# Designing a minibinder for CheX

The target is the chemotaxis signal relay system protein CheX, from Rhodobacterales.

Target sequence: MDDVLKLPETMDVARARTLFDDLFRRRGTPLTIDASRVEKASALAVEVMVASARQWRSDGISFAIAPMSDAMLETCGGLGLDPGTFMPAHAPIAKEGGAR

Starting binder: SSPRDFLRRPGGSLLAVLFRREGGTVEDIAIAFAVYAADAPMLRRMSREERRRHLRELGEFLKERFPSEEDARLLDAVARAALRRA

Here is the predicted structure of the unmutated complex.
């Protein structure tokens, strides 16, 4: 079963460093990152999340960032990231199709 | 599946190289950073000031992971080149 790592409201540079270190220790295990409380995220934090998604996928190990707060989704969208970047290959999109 | 192939992919993460326990070299990281700075889609979404801040922070983050003075100098040189182009 996936461990769950819950992110705080603010993912500033310091917290992005902490997140990376935690992810490094967890590499090789299934993981879900709960970003439901994130209100602000630095670009470094987003890079750490992208890096982990790519690494777990390369490892062939389950990884997802779910749920994502609306603020986190908006941040990723503004940076041009596809929501599927952080989901399993066939996972539902948090934005869900057709929603206005 | 060489390190260079990994670094060329647009969706690839520069920081993913740091997850390797068998290790890429600091030279692999420097190349990845240069490619990221030149081509990363996220950077196109940022203002010039945001790009410069992000690249600076990213360079410092990488240097924290490579404690030798020689490695830090290489990463500094790459970061400065990236900032001149930003």
């Amino acid at each position: 079963m996936d461990d769950v790592l819950k992110l705080p409201e603010t993912m500033d540079v310091a917290r992005a460093r902490t997140l990376f270190d935690d992810l490094f220790r967890r590499r090789g295990t299934p993981l879900t990152i709960d970003a439901s409380r994130v209100e602000k995220a630095s670009a470094l934090a987003v890079e750490v999340m992208v890096a982990s998604a790519r690494q777990w996928r390369s490892d062939g190990i389950s990884f997802a960032i779910a749920p994502m707060s609306d603020a986190m989704l908006e941040t990723c969208g503004g940076l041009g990231l596809d929501p599927g970047t952080f989901m399993p290959a066939h996972a539902p999109i948090a934005k869900e199709g057709g929603a206005r | 599946s060489s390190p260079r192939d990994f670094l060329r992919r647009p969706g690839g993460s520069l920081l993913a190289v740091l997850f390797r326990r068998e290790g890429g070299t600091v030279e692999d990281i420097a190349i990845a950073f240069a490619v990221y700075a030149a081509d990363a889609p996220m950077l196109r979404r940022m203002s010039r000031e945001e790009r410069r801040r992000h690249l600076r922070e990213l360079g410092e983050f990488l240097k924290e992971r490579f404690p030798s003075e020689e490695d830090a100098r290489l990463l500094d040189a790459v970061a400065r080149a990236a900032l001149r182009r930003a």

All structures and binding outcomes here are computed predictions, not laboratory measurements.

## Around the binder's first helix

Does R9D/A40S help predicted binding, hurt it, or make no difference?

Prediction: It helps. Neither of these binder loop positions has a steady contact at the start. Ser40 still has none, but Asp9 forms a salt bridge with target Arg54. That charge pairing plausibly explains the gain, though neither mutation is tested alone. This mutant becomes the baseline, the design that mutations are added to and compared with.

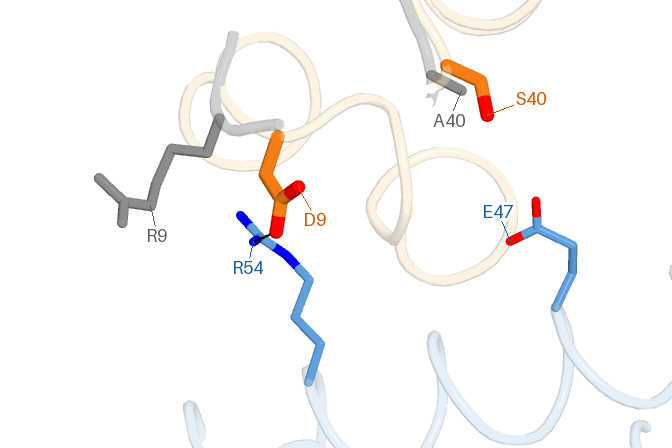
R9D/A40S near target Glu47 and Arg54, with old side chains in gray, new ones in orange and target residues in blue. Only one of the repeated predictions is pictured each time, with dashes for its possible hydrogen bonds; only those that persist from model to model count as bonds in the text.

Is the design predicted to be a worse binder after L15A/I29A?

Prediction: No, it binds better. In the binder's first helix, Leu15 lies against target Glu47 and Val48, whereas Ala15 meets target Ala51. Binder His54 gains a hydrogen bond to Glu47, perhaps because the smaller residue leaves room, and binder Arg21 gains one to the backbone of target Phe24. Position 29, in the second helix, has no steady contact either way. Both mutations join the baseline.

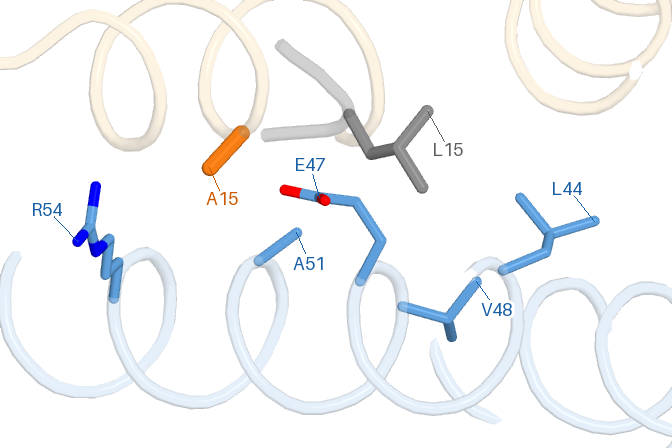
L15A among target Leu44, Glu47, Val48, Ala51 and Arg54.

Would you expect D9W/L18F to destabilise the complex?

Prediction: Yes, it is likely destabilised. Binder Trp9 rests against target Arg54 but cannot replace the salt bridge. In the first helix, Phe18 keeps leucine's contact with target Phe20 and adds Ala51. Meanwhile, target Glu47 loses its contact with binder Met42 and its hydrogen bond to His54. The lost polar interactions may outweigh the extra packing.

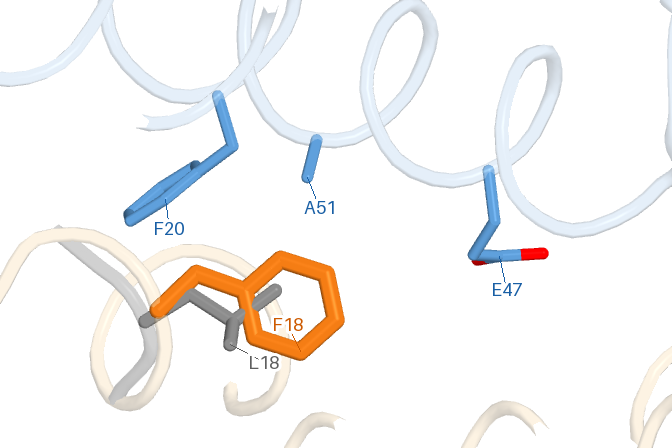
L18F with target Phe20, Glu47 and Ala51.

## The third and fourth helices

How is R45Y/E64W predicted to bind compared with the baseline?

Prediction: About equally well. In the binder's third helix, Tyr45 touches target Leu79 and Gly80, as arginine does. In the fourth, Trp64 exchanges a salt bridge with target Arg17 for broader packing across Arg17, Phe20 and Asp21. Target Glu47 gains binder Leu14 as a neighbour but loses Met42 and His54. Gains and losses may cancel, and neither mutation is kept.

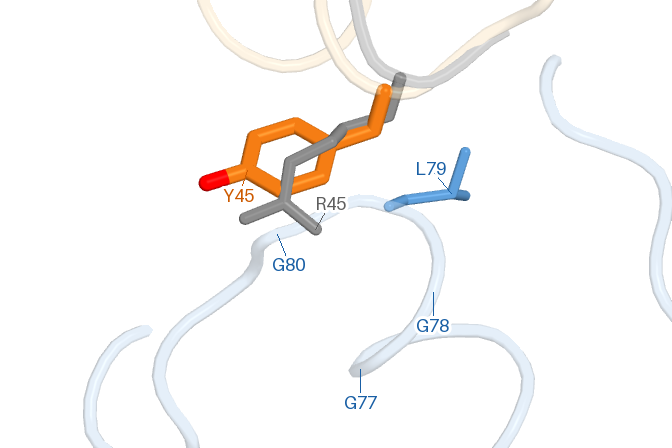
R45Y beside target Gly77, Gly78, Leu79 and Gly80.

For predicted binding, is G24S/E50M an improvement or a regression?

Prediction: An improvement. The contacts do not explain it. Neither binder position 24, in a loop, nor 50, in the fourth helix, steadily touches CheX before or after, and binder Arg21 loses its hold on target Phe24. Both mutations enter the baseline.

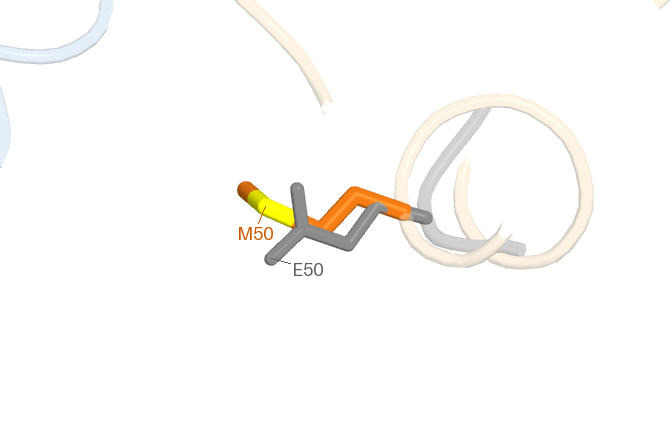
E50M, with no target residue close enough to draw.

## The aromatic contacts and nearby loops

Does Y36L/F61K help, hurt or leave predicted binding unchanged?

Prediction: It hurts badly. In the baseline, second-helix Tyr36 hydrogen-bonds to target Glu47, while fourth-helix Phe61 sits against target Arg17, Phe20 and Leu44. The mutant cannot be placed reliably on CheX, so its contacts are unknown. Leucine lacks the hydrogen-bonding hydroxyl, and lysine would bring positive charge to a greasy patch beside an arginine. Either could be costly.

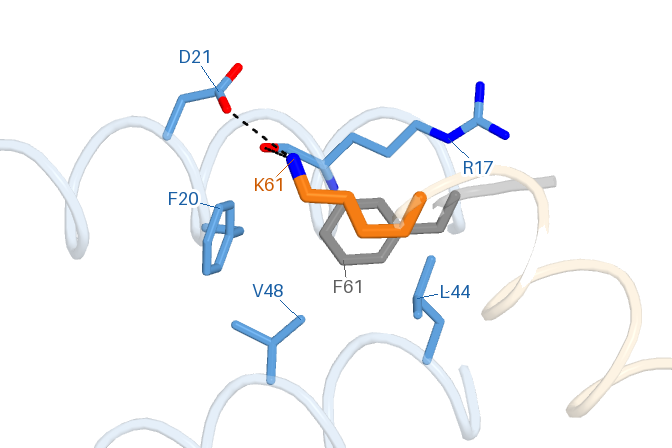
F61K with target Arg17, Phe20, Asp21, Leu44 and Val48.

Does G11R/R20P make for a worse predicted binder?

Prediction: Yes, a far worse one. In the binder's first helix, Arg11 loses glycine's faint contact with target Arg54. In the following loop, Arg20 grazes target Phe24 and Arg27, and Pro20 only Arg27. Binder Phe19 and Arg21 lose their hydrogen bonds to Arg27, possibly because proline constrains the backbone between them. Target Arg54 also trades its salt bridge for hydrogen bonds with binder Phe6, Asp9 and Ser13.

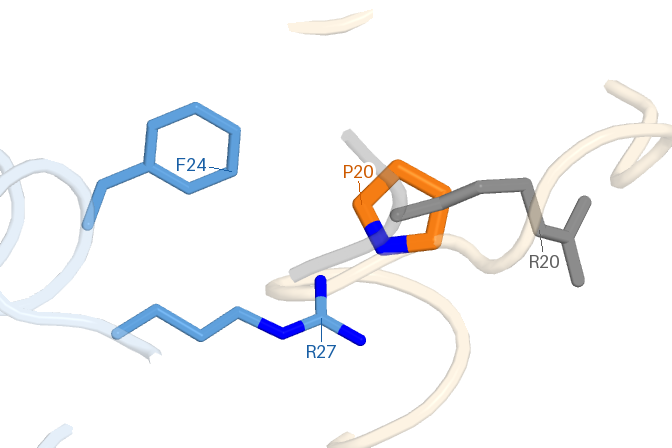
R20P beside target Phe24 and Arg27.

Would you expect Y36H/F61A to make the complex less stable?

Prediction: Yes, likely much less stable. Binder His36 retains a hydrogen bond to target Glu47 but not tyrosine's packing. Ala61 only brushes target Arg17 and no longer reaches Phe20 or Leu44. This suggests that the hydrogen bond cannot make up for the lost aromatic surface.

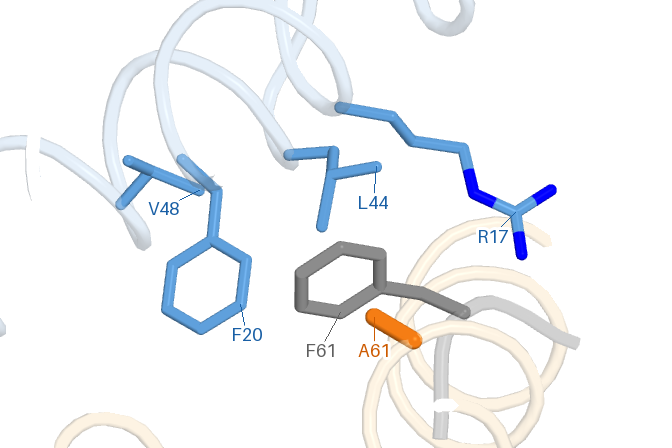
F61A facing target Arg17, Phe20, Leu44 and Val48.

How does the modelled binding of L18I/M46I compare with the baseline's?

Prediction: It is far weaker. Binder Ile18 still meets target Phe20, and loop residue Ile46 still meets target Leu79. The losses lie elsewhere: binder Phe19 stops packing against target Arg27, and binder Met42 leaves target Val46 and Glu47. Isoleucine branches close to the backbone, which may disturb its neighbours.

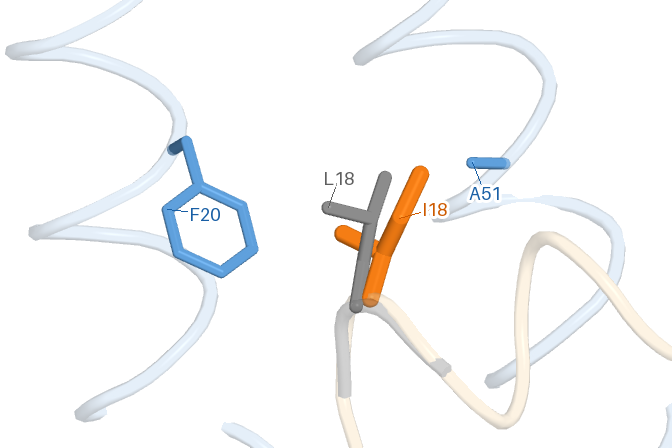
L18I next to target Phe20 and Ala51.

Is A15N/L18F a step forward or back for predicted binding?

Prediction: A step back. Binder Asn15 keeps target Ala51, adds Arg54 and hydrogen-bonds to Gln55. Binder Phe18 again touches target Ala51 as well as Phe20. These added contacts do not explain the decline, though both mutants carrying Phe18 fare worse.

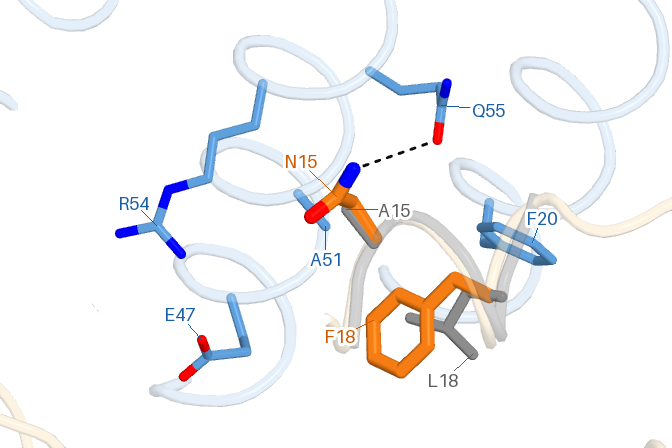
A15N/L18F with target Phe20, Glu47, Ala51, Arg54 and Gln55.

Is A15L/F61Y helpful, harmful or neutral for predicted binding?

Prediction: Very harmful. Binder Leu15 returns to target Glu47 and Val48, giving up Ala51. Tyr61 keeps target Arg17 and Phe20 but loses Leu44, and binder Phe19 loses its packing against target Arg27. The restored bulk at 15 may crowd the interface, or the added hydroxyl may suit the hydrophobic patch poorly.

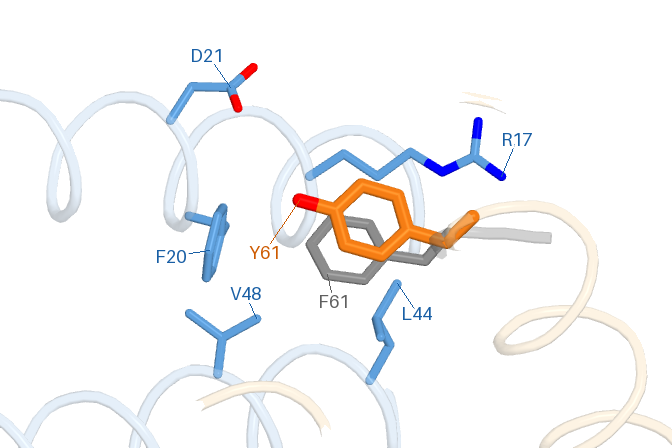
F61Y with target Arg17, Phe20, Asp21, Leu44 and Val48.

## The pocket around binder position 19

Is F19I/R45A predicted to bind worse than the baseline?

Prediction: Yes, far worse. Binder Phe19, at the end of the first helix, nestles among target Phe20, Leu23, Phe24, Arg27, Ala51, Ser52, Gln55 and Trp56. Ile19 reaches only Phe20, Ala51 and Gln55, probably underfilling this pocket. Binder Ala45 keeps target Leu79 but loses Gly80, and binder Leu18 slips off target Phe20.

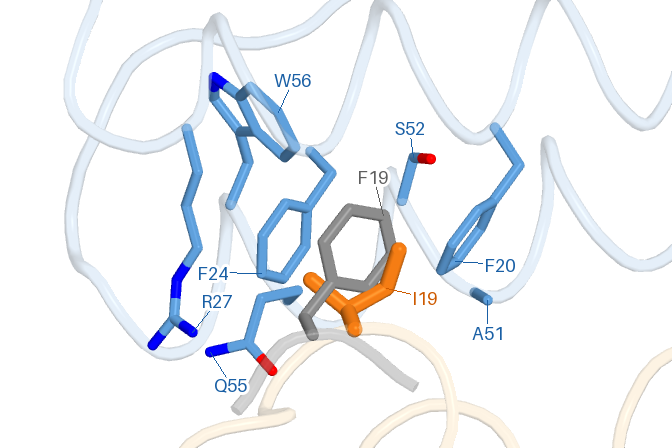
F19I among target Phe20, Phe24, Arg27, Ala51, Ser52, Gln55 and Trp56.

Should we expect F19K/R20K to destabilise the complex?

Prediction: Yes, it probably does. Of the pocket residues, binder Lys19 keeps only target Gln55, now with a hydrogen bond, and Lys20 loses arginine's light contacts. The binder shifts, bringing its Pro10 and Gly11 to target Glu47 and taking its Ala15 off target Ala51. A charged side chain is probably hard to bury in this largely hydrophobic pocket.

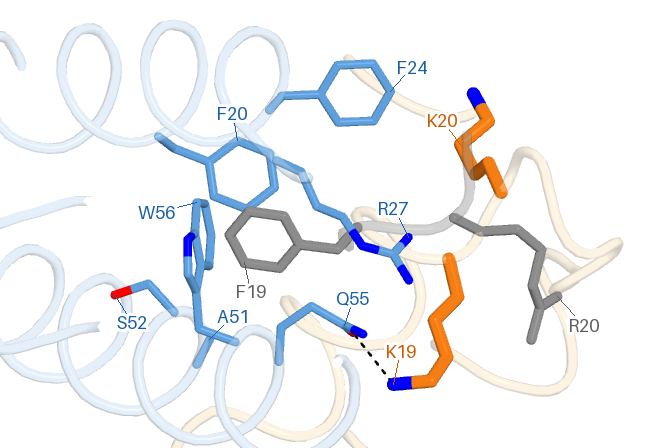
F19K/R20K with target Phe20, Phe24, Arg27, Ala51, Ser52, Gln55 and Trp56.

How tightly is L18Q/F19I expected to bind, relative to the baseline?

Prediction: Far more weakly. Binder Gln18 merely skims target Phe20, where leucine packs. Ile19 preserves the backbone hydrogen bond to target Arg27 but no longer packs against it, or against Leu23, Phe24 and Trp56. Lost hydrophobic contact at either position could be responsible.

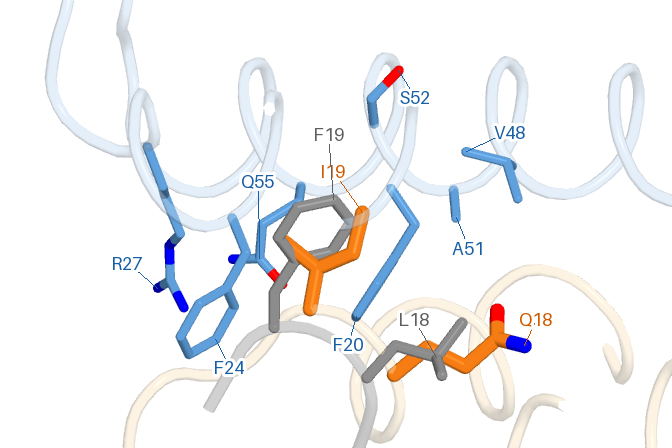
L18Q/F19I with target Phe20, Phe24, Arg27, Val48, Ala51, Ser52 and Gln55.

Is F19I/R21Q a predicted improvement or a regression?

Prediction: A large regression. Binder Ile19 again misses target Leu23, Phe24 and Trp56. In the adjoining loop, Gln21 removes a positive charge from beside target Arg27, but also gives up arginine's packing and hydrogen bond there. Binder His54 loses target Glu47 too. Any relief from repulsion seems too small to compensate.

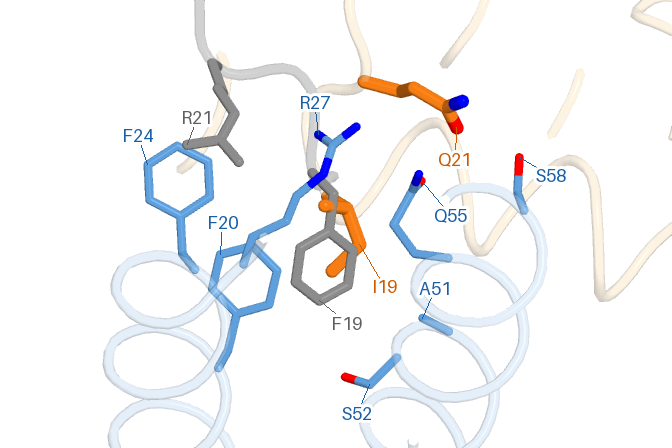
F19I/R21Q with target Phe20, Phe24, Arg27, Ala51, Ser52, Gln55 and Ser58.

## Around target Leu79 and Glu47

Does M46S/E57I help predicted binding, hurt it, or neither?

Prediction: It hurts greatly. Binder Ser46 replaces methionine's packing against target Leu79 with a hydrogen bond to its backbone. In the fourth helix, Ile57 meets target Leu44 instead of Val13. Binder Arg45 leaves Leu79 as His54 reaches it, and Met42 loses target Val46 and Glu47. The new contacts apparently do not repay the lost packing.

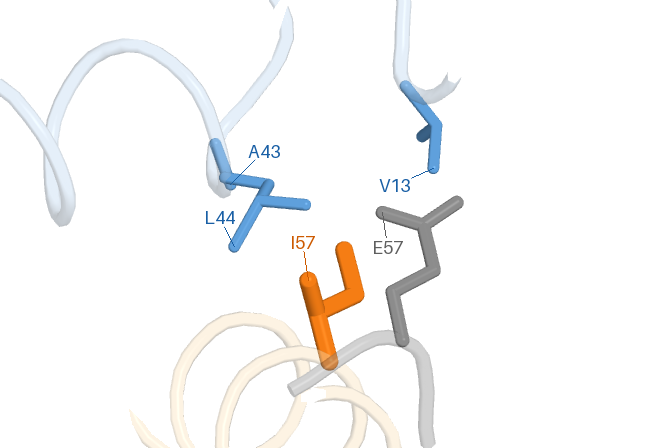
E57I near target Val13, Ala43 and Leu44.

Does M46L/E57N leave a worse predicted binder?

Prediction: Yes, it binds worse. Binder Leu46 still touches target Leu79, and Asn57 still touches target Val13. Binder His54 loses its hydrogen bond to target Glu47, which may matter more than the one binder Arg21 regains with the backbone of target Phe24.

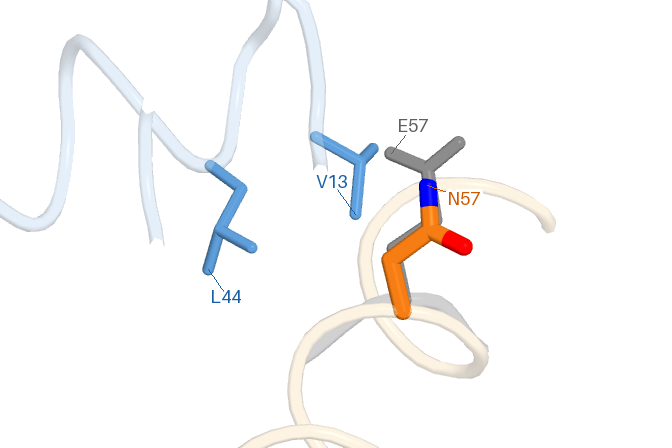
E57N beside target Val13 and Leu44.

Would you expect a less stable complex with M42N/H54Q?

Prediction: Yes, likely far less stable. In the binder's third helix, Met42 spans target Val46, Glu47, Leu79 and Leu81, whereas Asn42 reaches only Leu81. In the fourth, Gln54 stays against target Ala43 and Glu47 but lacks histidine's hydrogen bond. Either loss could be decisive, despite new hydrogen bonds elsewhere.

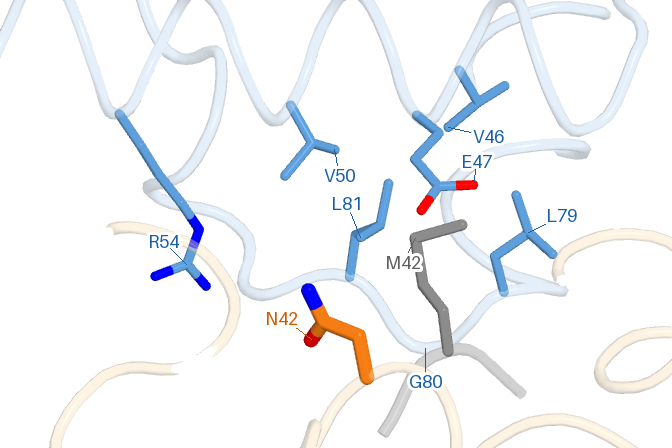
M42N with target Val46, Glu47, Val50, Arg54, Leu79, Gly80 and Leu81.

How does L18D/Y36E compare with the baseline in computed binding?

Prediction: It binds far more weakly. Binder Asp18 leaves target Phe20 and only grazes Arg27 and Gln55. Binder Glu36 abandons target Glu47, perhaps repelled by it, for a salt bridge with target Arg54, while binder Asp9 loses its own. The binder settles differently, with its Val26 and Ala29 now against target Phe20.

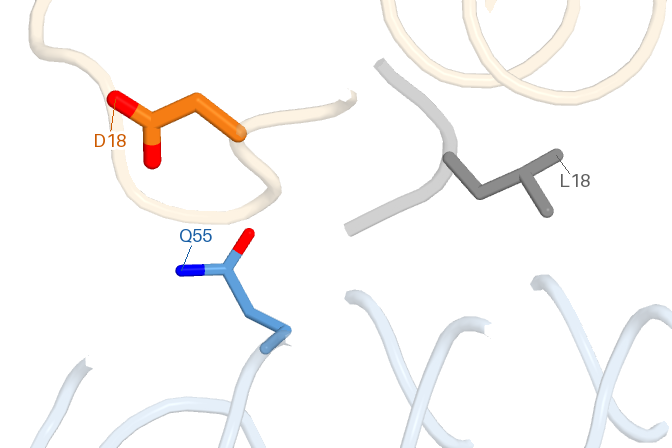
L18D near target Gln55, with the old binder laid onto the new pose.

## What CheX wants from a binder

The best design carries R9D/L15A/G24S/I29A/A40S/E50M. It is predicted to bind far better than the starting binder, and its interface is modelled with confidence.

Final sequence: SSPRDFLRDPGGSLAAVLFRREGSTVEDAAIAFAVYAADSPMLRRMSREMRRRHLRELGEFLKERFPSEEDARLLDAVARAALRRA

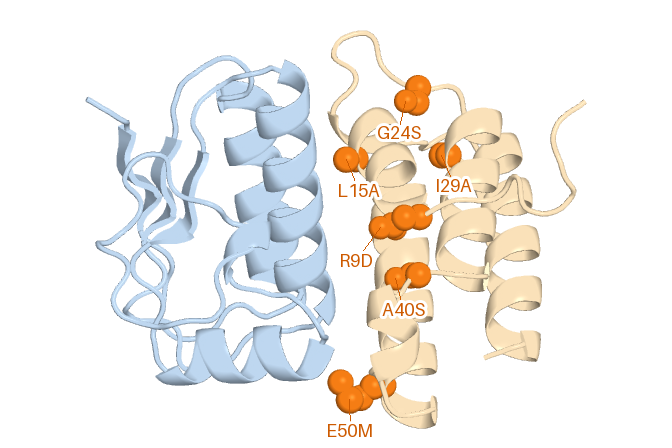
The final complex, with the target in pale blue, the binder in pale orange and side chains that differ from the start as orange spheres.

Because the mutations come in pairs, preferences at single positions are inferences. The predictions favor a hydrophobic centre: binder Phe19 in the pocket lined by target Leu23, Phe24 and Trp56, binder Leu18 and Phe61 against target Phe20, and binder Met42 and Met46 against target Leu79.

Around that centre, they favor a small residue at binder position 15, an aspartate at 9 to pair with target Arg54, and hydrogen bonds from binder Tyr36 and His54 to target Glu47. The best design also keeps binder Arg21 against target Arg27, and salt bridges from binder Glu64 and Arg65 to target Arg17 and Asp21, respectively.

The predictions argue against small or polar replacements in the hydrophobic centre, and possibly against proline at binder position 20. Even conservative swaps, such as isoleucine at 18 or 46 and tyrosine at 61, appear only in mutants with weaker predicted binding.